A stretch of protein rich in glycine and serine poses an awkward chemical problem: it offers a binder plenty of backbone but few side chains to grip. The site considered here, on a WGR domain-containing protein from Flavobacterium, was such a strand, flanked by phenylalanines and acidic residues. All structures and binding outcomes described here were predicted by computer, not measured.

Target sequence: MLKLYKLTDNQLHYWETWNKDQKTAIVHWGIVGQRGQDKEVKDGLFSNFRKTVQKEINKKLKDGYTEFNEDKLFFLEIEYKIEGFGTEQDLDKRHRLESKLDGILGWTGLGHTDGGSIGSGTMEAGCIVVDFEIAKKVIEVNLKNTEFADYTRIYKIDNQ

Starting minibinder: METYIVELDGLKIKLPKETAYIKKITRKNKLYVDVNGEIYKAKSKYAKVILRDDDGNEQKLPH

The predicted pose of the binder on its target:
Amino acid sequence: MLKLYKLTDNQLHYWETWNKDQKTAIVHWGIVGQRGQDKEVKDGLFSNFRKTVQKEINKKLKDGYTEFNEDKLFFLEIEYKIEGFGTEQDLDKRHRLESKLDGILGWTGLGHTDGGSIGSGTMEAGCIVVDFEIAKKVIEVNLKNTEFADYTRIYKIDNQ
Amino acid sequence: METYIVELDGLKIKLPKETAYIKKITRKNKLYVDVNGEIYKAKSKYAKVILRDDDGNEQKLPH
């Protein structure tokens, strides 16, 4: 899996690739926060998909795409009220939320989940994202009218 | 006053029940416990965190 980014006209663009199976790669690209577009890359008569993907990677690198600077990543938490130290039902809800967030963040080029916390009246799902304000808005839209809409706040934890 | 004891990896941390703040944290596939603002790193992400009260009741905090 490889994720590349380029800032163009104050919009962060992403381009990523991963293997769907032993014969197919997915290439997915767009503007961070948007679903973007994807395609399959498969073996041809005189080519293999790995070489085809590597050529696309090299072109993106020449076009100024780079991996994201880890020092500029945001940690984002989505907080929920619980009773006491939490129950197995609370933890199960958090795990279902984490699965949904991975889908939301992955398909918008924003990032992925990273653990969580539970105890003393709250539980939190953790996310690592390239842009906090975009991620917060996308998460709010996607959680509306779901069992996960009852968060108390969405906030960032800076690495400062 | 009533107290809790938090047990993690053989460590026992005693604290007043009425002001207790105890939270399990998972990040980057590692387990931590926050006990009144002090962060303890577990030896394993599978470590048990046990909460014990003055009556000897114990519970495994949810994982």

In the starting model, the binder's third strand lay along target residues D114 to S120, held by hydrogen bonds from the backbone of binder I22, K24, T26 and K28. Binder K23 reached target E124, while binder Y4, I22, L51 and L61 gathered around target F85.

## Design 1

K23->H + K28->R appeared to impair predicted binding severely relative to the start, and the variant could not be placed reliably. Binder K23 had lain along target S117, I118 and G119, hydrogen-bonded to G119 and T122, and formed a salt bridge with E124. Histidine, shorter and mostly neutral, probably could not do the same, although the second mutation clouded that reading.

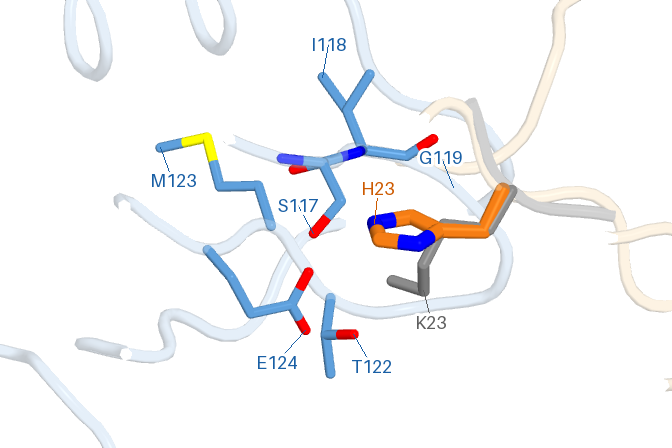
K23->H laid onto the earlier pose, with the old side chain gray, the new one orange, and target residues including S117, T122 and E124 blue. These views use one predicted model apiece and draw its polar contacts as dashes; the discussion ignores those that don't recur across predictions.

## Design 2

With K23->I + K28->R, the target was expected to be held far more weakly, and again no dependable pose emerged. Isoleucine offers hydrocarbon for packing, but nothing to replace the hydrogen bonds and charge of lysine's ammonium group.

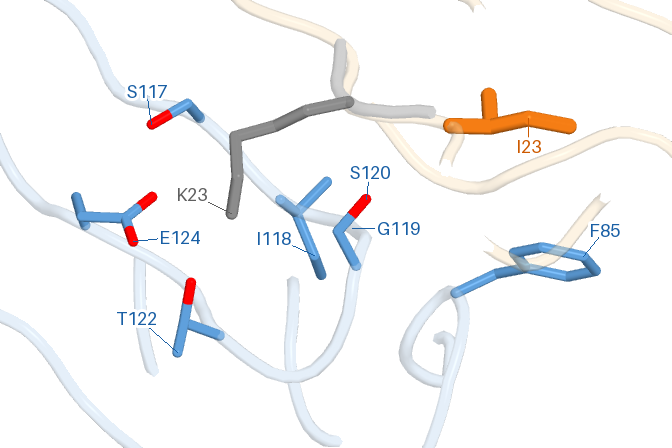
K23->I beside target S117, I118, G119, T122 and E124.

## Design 3

For Y46->K + H63->F, the computed verdict was an improved binder, and both mutations were carried forward. Binder H63 had only grazed target L91 and H95, whereas phenylalanine settled against target I118. Binder R27 also gained a hydrogen bond to target N159. Loop position 46 made no lasting contact in either form, so the new nonpolar packing was a tempting explanation, but neither mutation was tested alone.

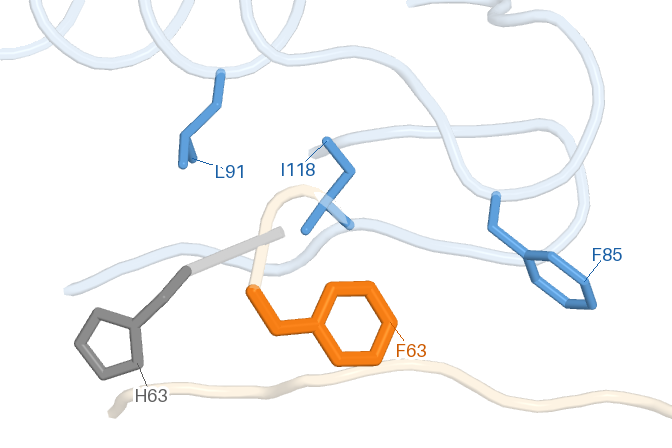
H63->F near target F85, L91 and I118.

## Design 4

The A20->Y + P62->N change seemed to hurt predicted binding badly. Binder P62 had nestled among target F85, G86, T87, L91 and I118, a patch that polar asparagine merely brushed. The new Y20 reached target F85, but binder Y4 lost its contact there. Either disturbance could have been responsible.

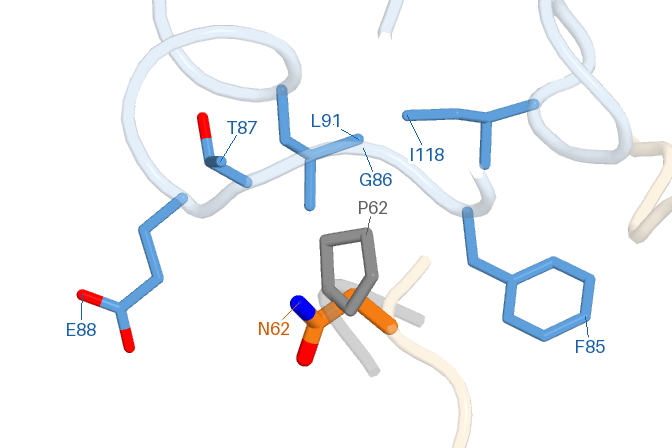
P62->N with target F85 to E88, L91 and I118.

## Design 5

I25->Y appeared to impair binding in the model. Both side chains rested on target S117, while neighboring binder T26 lost its packing on target G115 and gained a hydrogen bond to the G116 backbone. The larger ring may have shifted the paired strands.

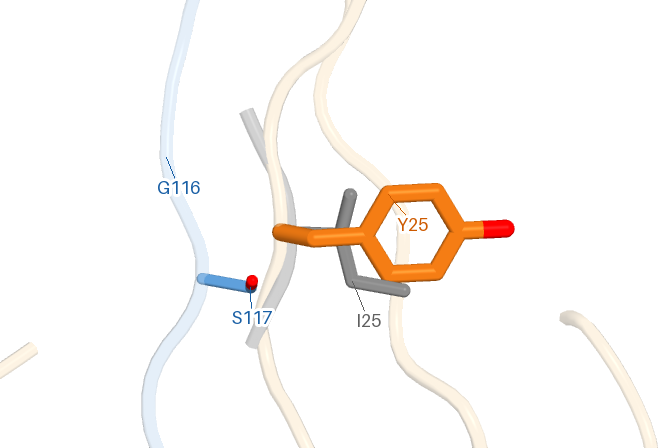
I25->Y beside target G116 and S117.

## Design 6

Had Y4->M + R27->I been adopted, the predicted hold on the target would have been far weaker. Methionine did not keep the tyrosine's contact with target F85, and isoleucine gave up the arginine's packing on target F75 and hydrogen bond to N159. Binder K23, T26 and K28 also lost contacts, suggesting that much of the strand had loosened.

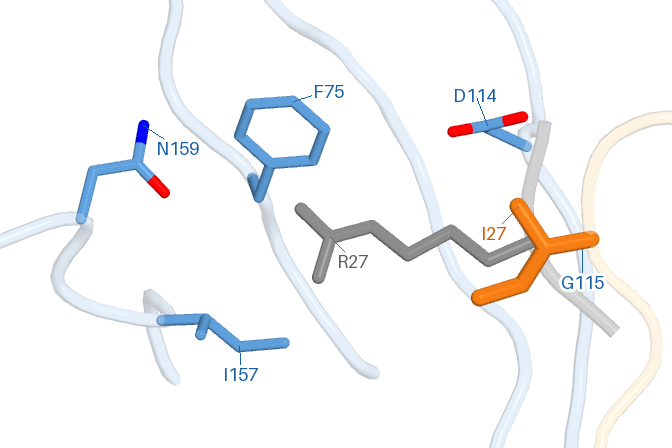
R27->I near target F75, D114, G115 and N159.

## Design 7

T26->V + L61->E was predicted to give a roughly equivalent binder and was not kept. Valine preserved the backbone hydrogen bond with target G116, though not the packing on G115, and binder R27 let go of target N159. Glutamate abandoned the leucine's contact with target F85, but binder F63 picked up that ring, perhaps compensating.

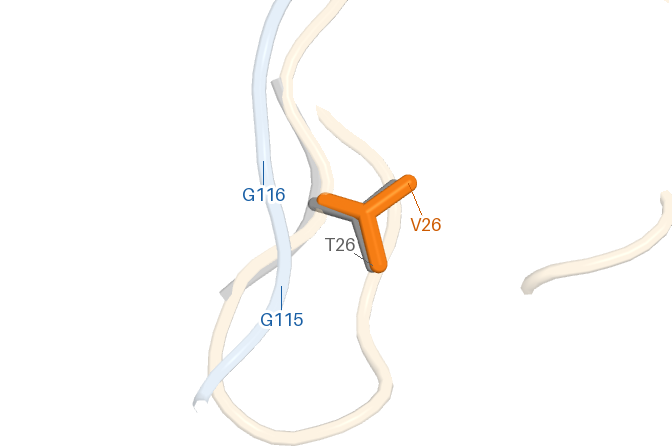
T26->V beside target G115 and G116.

## Design 8

The Y21->T + K23->Y change seemed to hurt modelled binding. The smaller T21 scarcely reached target S120, on which the old ring had rested. Binder Y23 packed along the target strand and hydrogen-bonded to S120 and T122, but the salt bridge with target E124 was gone. Neutral hydrogen bonds may have been a poor substitute for that charge pair.

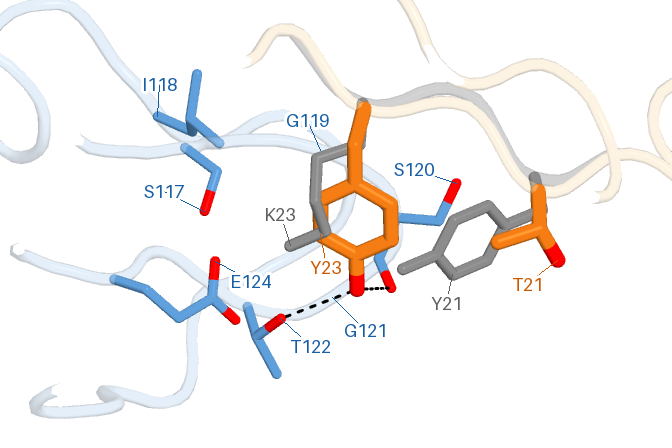
Y21->T + K23->Y with target S117 to T122 and E124.

## Design 9

T26->V alone appeared to have little effect on predicted binding and was set aside. Valine, shaped much like threonine, kept both the packing on target G115 and the backbone bond with G116. The threonine hydroxyl therefore looked dispensable, as did the bond from binder R27 to target N159, which disappeared.

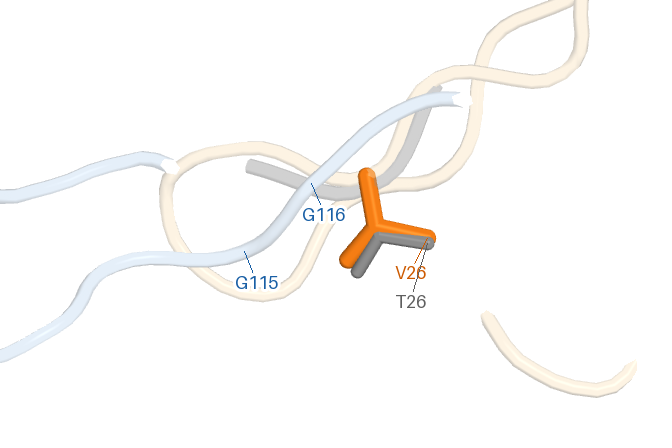
T26->V against target G115 and G116.

## Design 10

With K24->P, the target was predicted to be held more tightly, and this became the best design so far. The backbone hydrogen bond with target I118 survived: proline has no amide hydrogen to donate, but its carbonyl can still accept. Its ring restricts the backbone and may have preset the strand in its bound shape. Elsewhere, the backbone of binder F63 gained a hydrogen bond to target R94, while contacts with target N159 and T87 were lost.

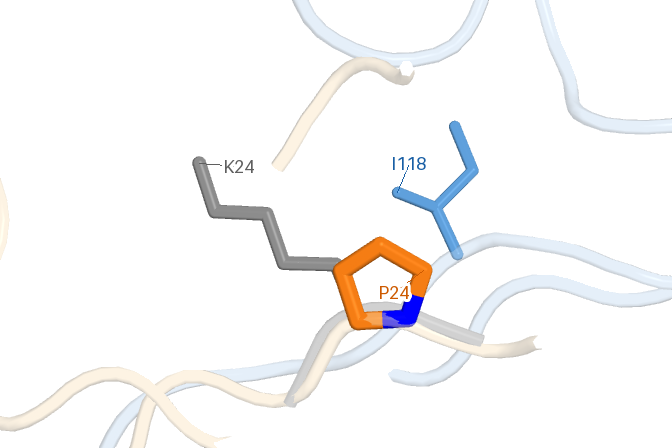
K24->P beside target I118.

## Design 11

For A20->K + F63->D, the computed verdict was a greatly impaired binder. Position 20 hardly met target S120 before or after. Binder D63 lost the backbone bond to target R94 and only skimmed L91, R94 and I118. A carboxylate may have been unwelcome beside leucine and isoleucine despite the nearby arginine, though its effect was not isolated.

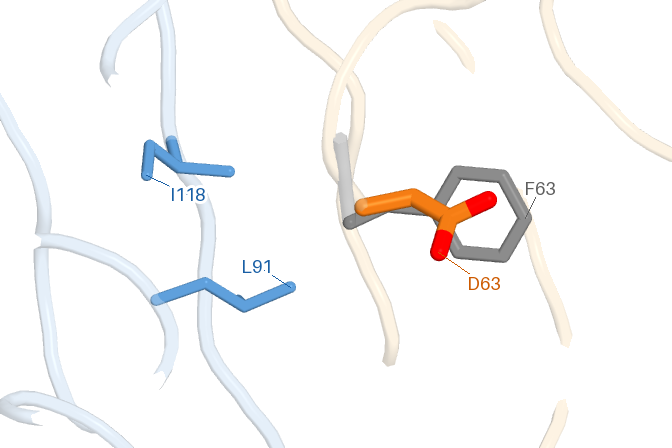
F63->D near target L91 and I118.

## Design 12

The K23->M + Q59->W change seemed to hurt greatly in the prediction, leaving no trustworthy pose. Binder Q59 had made only glancing contact with target F85. Methionine mimics lysine's flexible stem without its charged tip, which again pointed to the bonds with target T122 and E124, although the bulky tryptophan could also have interfered.

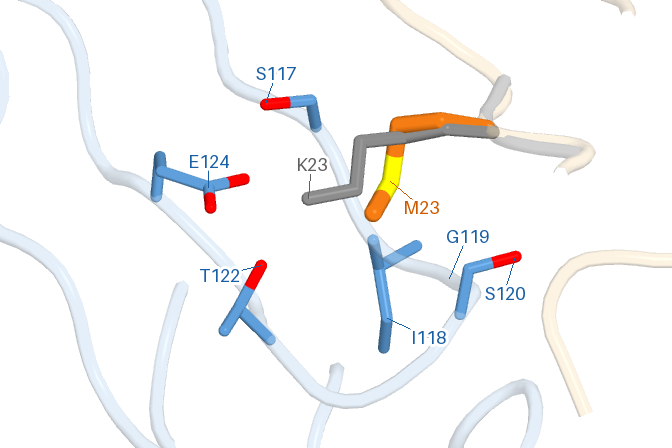
K23->M laid onto the earlier pose, with target S117 to S120, T122 and E124.

## Design 13

T26->V + F63->H appeared to improve predicted binding, and both were carried forward. Each position kept its contacts, V26 with target G115 and G116 and H63 with target R94, while binder P62 gained packing on target L91. These small differences did not clearly explain the gain. Valine had been neutral before P24 arrived, and histidine restored the starting residue, so their value may have depended on the surrounding sequence.

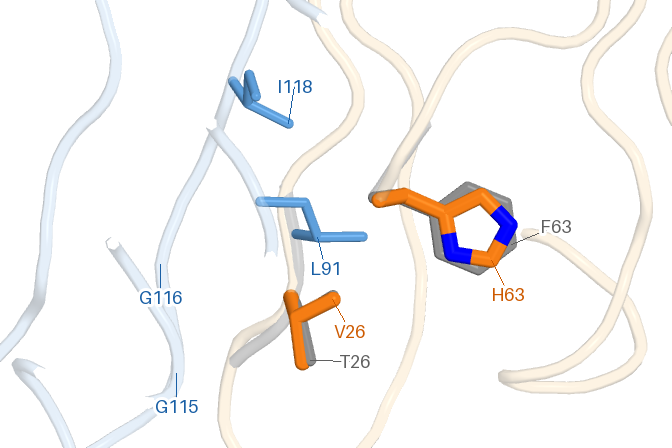
T26->V + F63->H with target L91, G115, G116 and I118.

## Design 14

Had K45->L + A47->T been adopted, the modelled hold on the target would have been about equally tight. Neither binder loop position made steady contact with the target before or after.

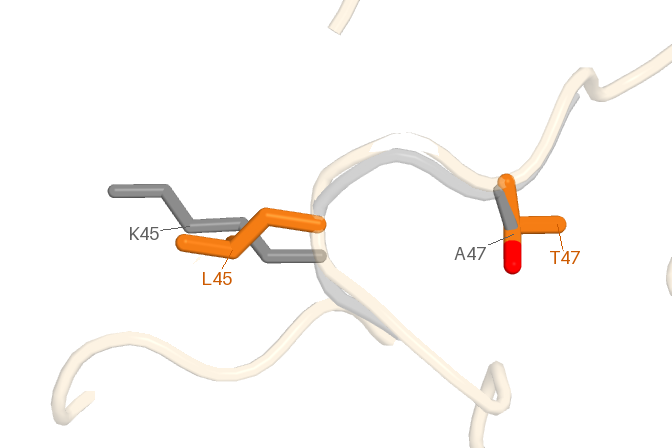
K45->L + A47->T, with no target residue close enough to draw.

## Design 15

The K28->R variant was computed to be a roughly equivalent binder and was not kept. The hydrogen bond to target D114 came from the binder's backbone, which either residue could supply. Although the background differed, this suggested that losing K23 had done the damage in designs 1 and 2.

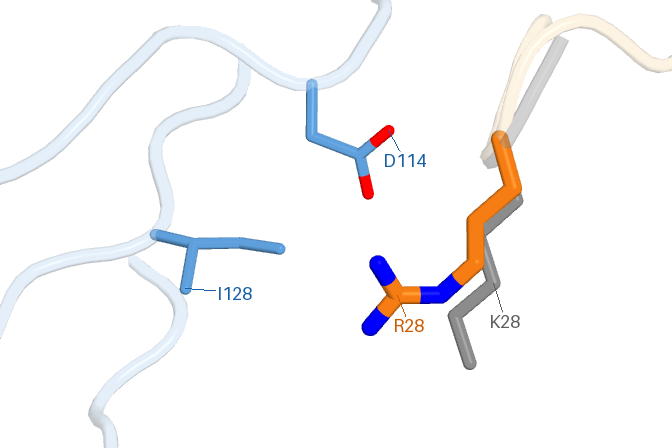
K28->R near target D114 and I128.

## Design 16

The K23->Y + Q59->F change seemed to hurt predicted binding severely. Tyrosine again lay along the target strand and hydrogen-bonded to T122 without replacing the salt bridge to E124. Binder F59 found no stable partner, and binder V26 slipped off target G115. The missing charge was a likely contributor, as in design 8.

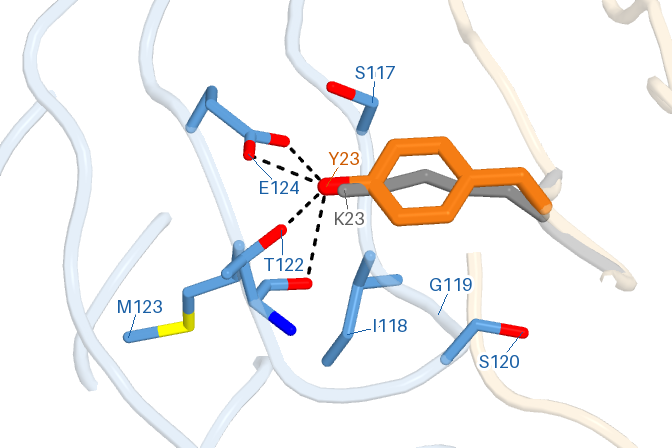
K23->Y with target S117 to S120 and T122 to E124.

## Design 17

Y4->M + R27->Y appeared to impair modelled binding greatly, and no reliable complex formed. In the best design so far, binder Y4 rested on target F85, while binder R27 lay against target F75 and formed a salt bridge with E77. Tyrosine could not supply that charge. Because design 6 also contained Y4->M, the roles of the two positions remained entangled.

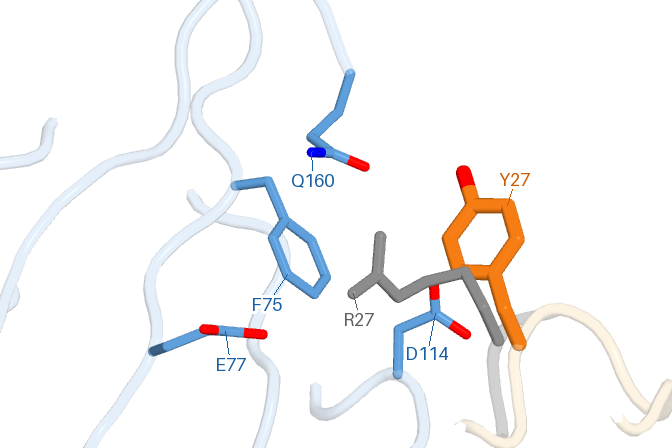
R27->Y laid onto the earlier pose, near target F75, E77, D114 and Q160.

## Design 18

With V26->I + R52->I, the target was expected to be held about as tightly, and the pair was not kept. Isoleucine, beta-branched like valine and threonine, maintained the contacts of position 26 with target G115 and G116. Binder position 52 had no steady target contact either way.

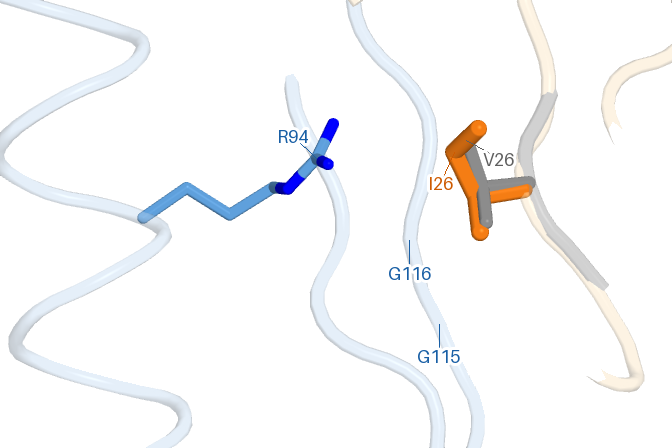
V26->I near target R94, G115 and G116.

## What the predictions favored

The best design overall was design 13, which differed from the start by K24->P + T26->V + Y46->K. It had a confidently modelled interface and was predicted to bind far better than the starting minibinder.

Final sequence: METYIVELDGLKIKLPKETAYIKPIVRKNKLYVDVNGEIYKAKSKKAKVILRDDDGNEQKLPH

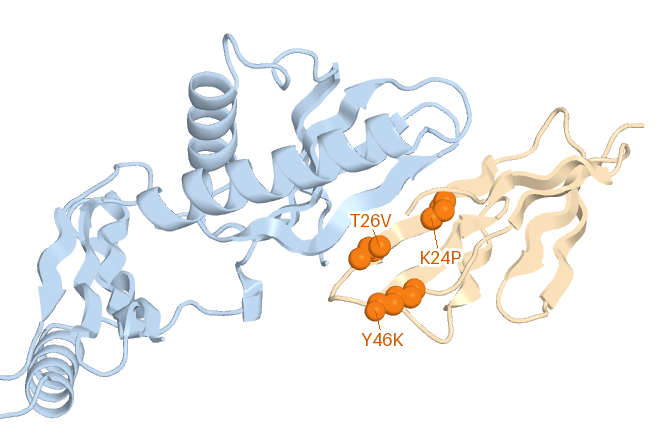
The final complex, with the target pale blue, the binder pale orange, and side chains that differ from the start as orange spheres.

The predictions favored a binder strand that paired its backbone with the target's glycine-rich strand. Proline suited binder position 24, isoleucine did better than tyrosine at 25, beta-branched residues served at 26, and lysine or arginine fitted at 28. They also favored long, positive side chains reaching the target's glutamates: binder K23 to E124 and, less certainly, binder R27 to E77. Every design that replaced either fared worse, though each carried a second mutation.

Beside the strand, the favored arrangement surrounded target F85 with aromatic or aliphatic side chains at binder positions 4, 22, 51 and 61, of which 61 seemed replaceable. Binder Y21 rested on target S120, binder P62 fitted against target G86, L91 and I118, and the backbone at binder 63 reached target R94 with either histidine or phenylalanine. On the evidence of paired mutations, the predictions argued against removing the charge at 23 or 27, giving up the ring at 4, or placing asparagine at 62 or aspartate at 63.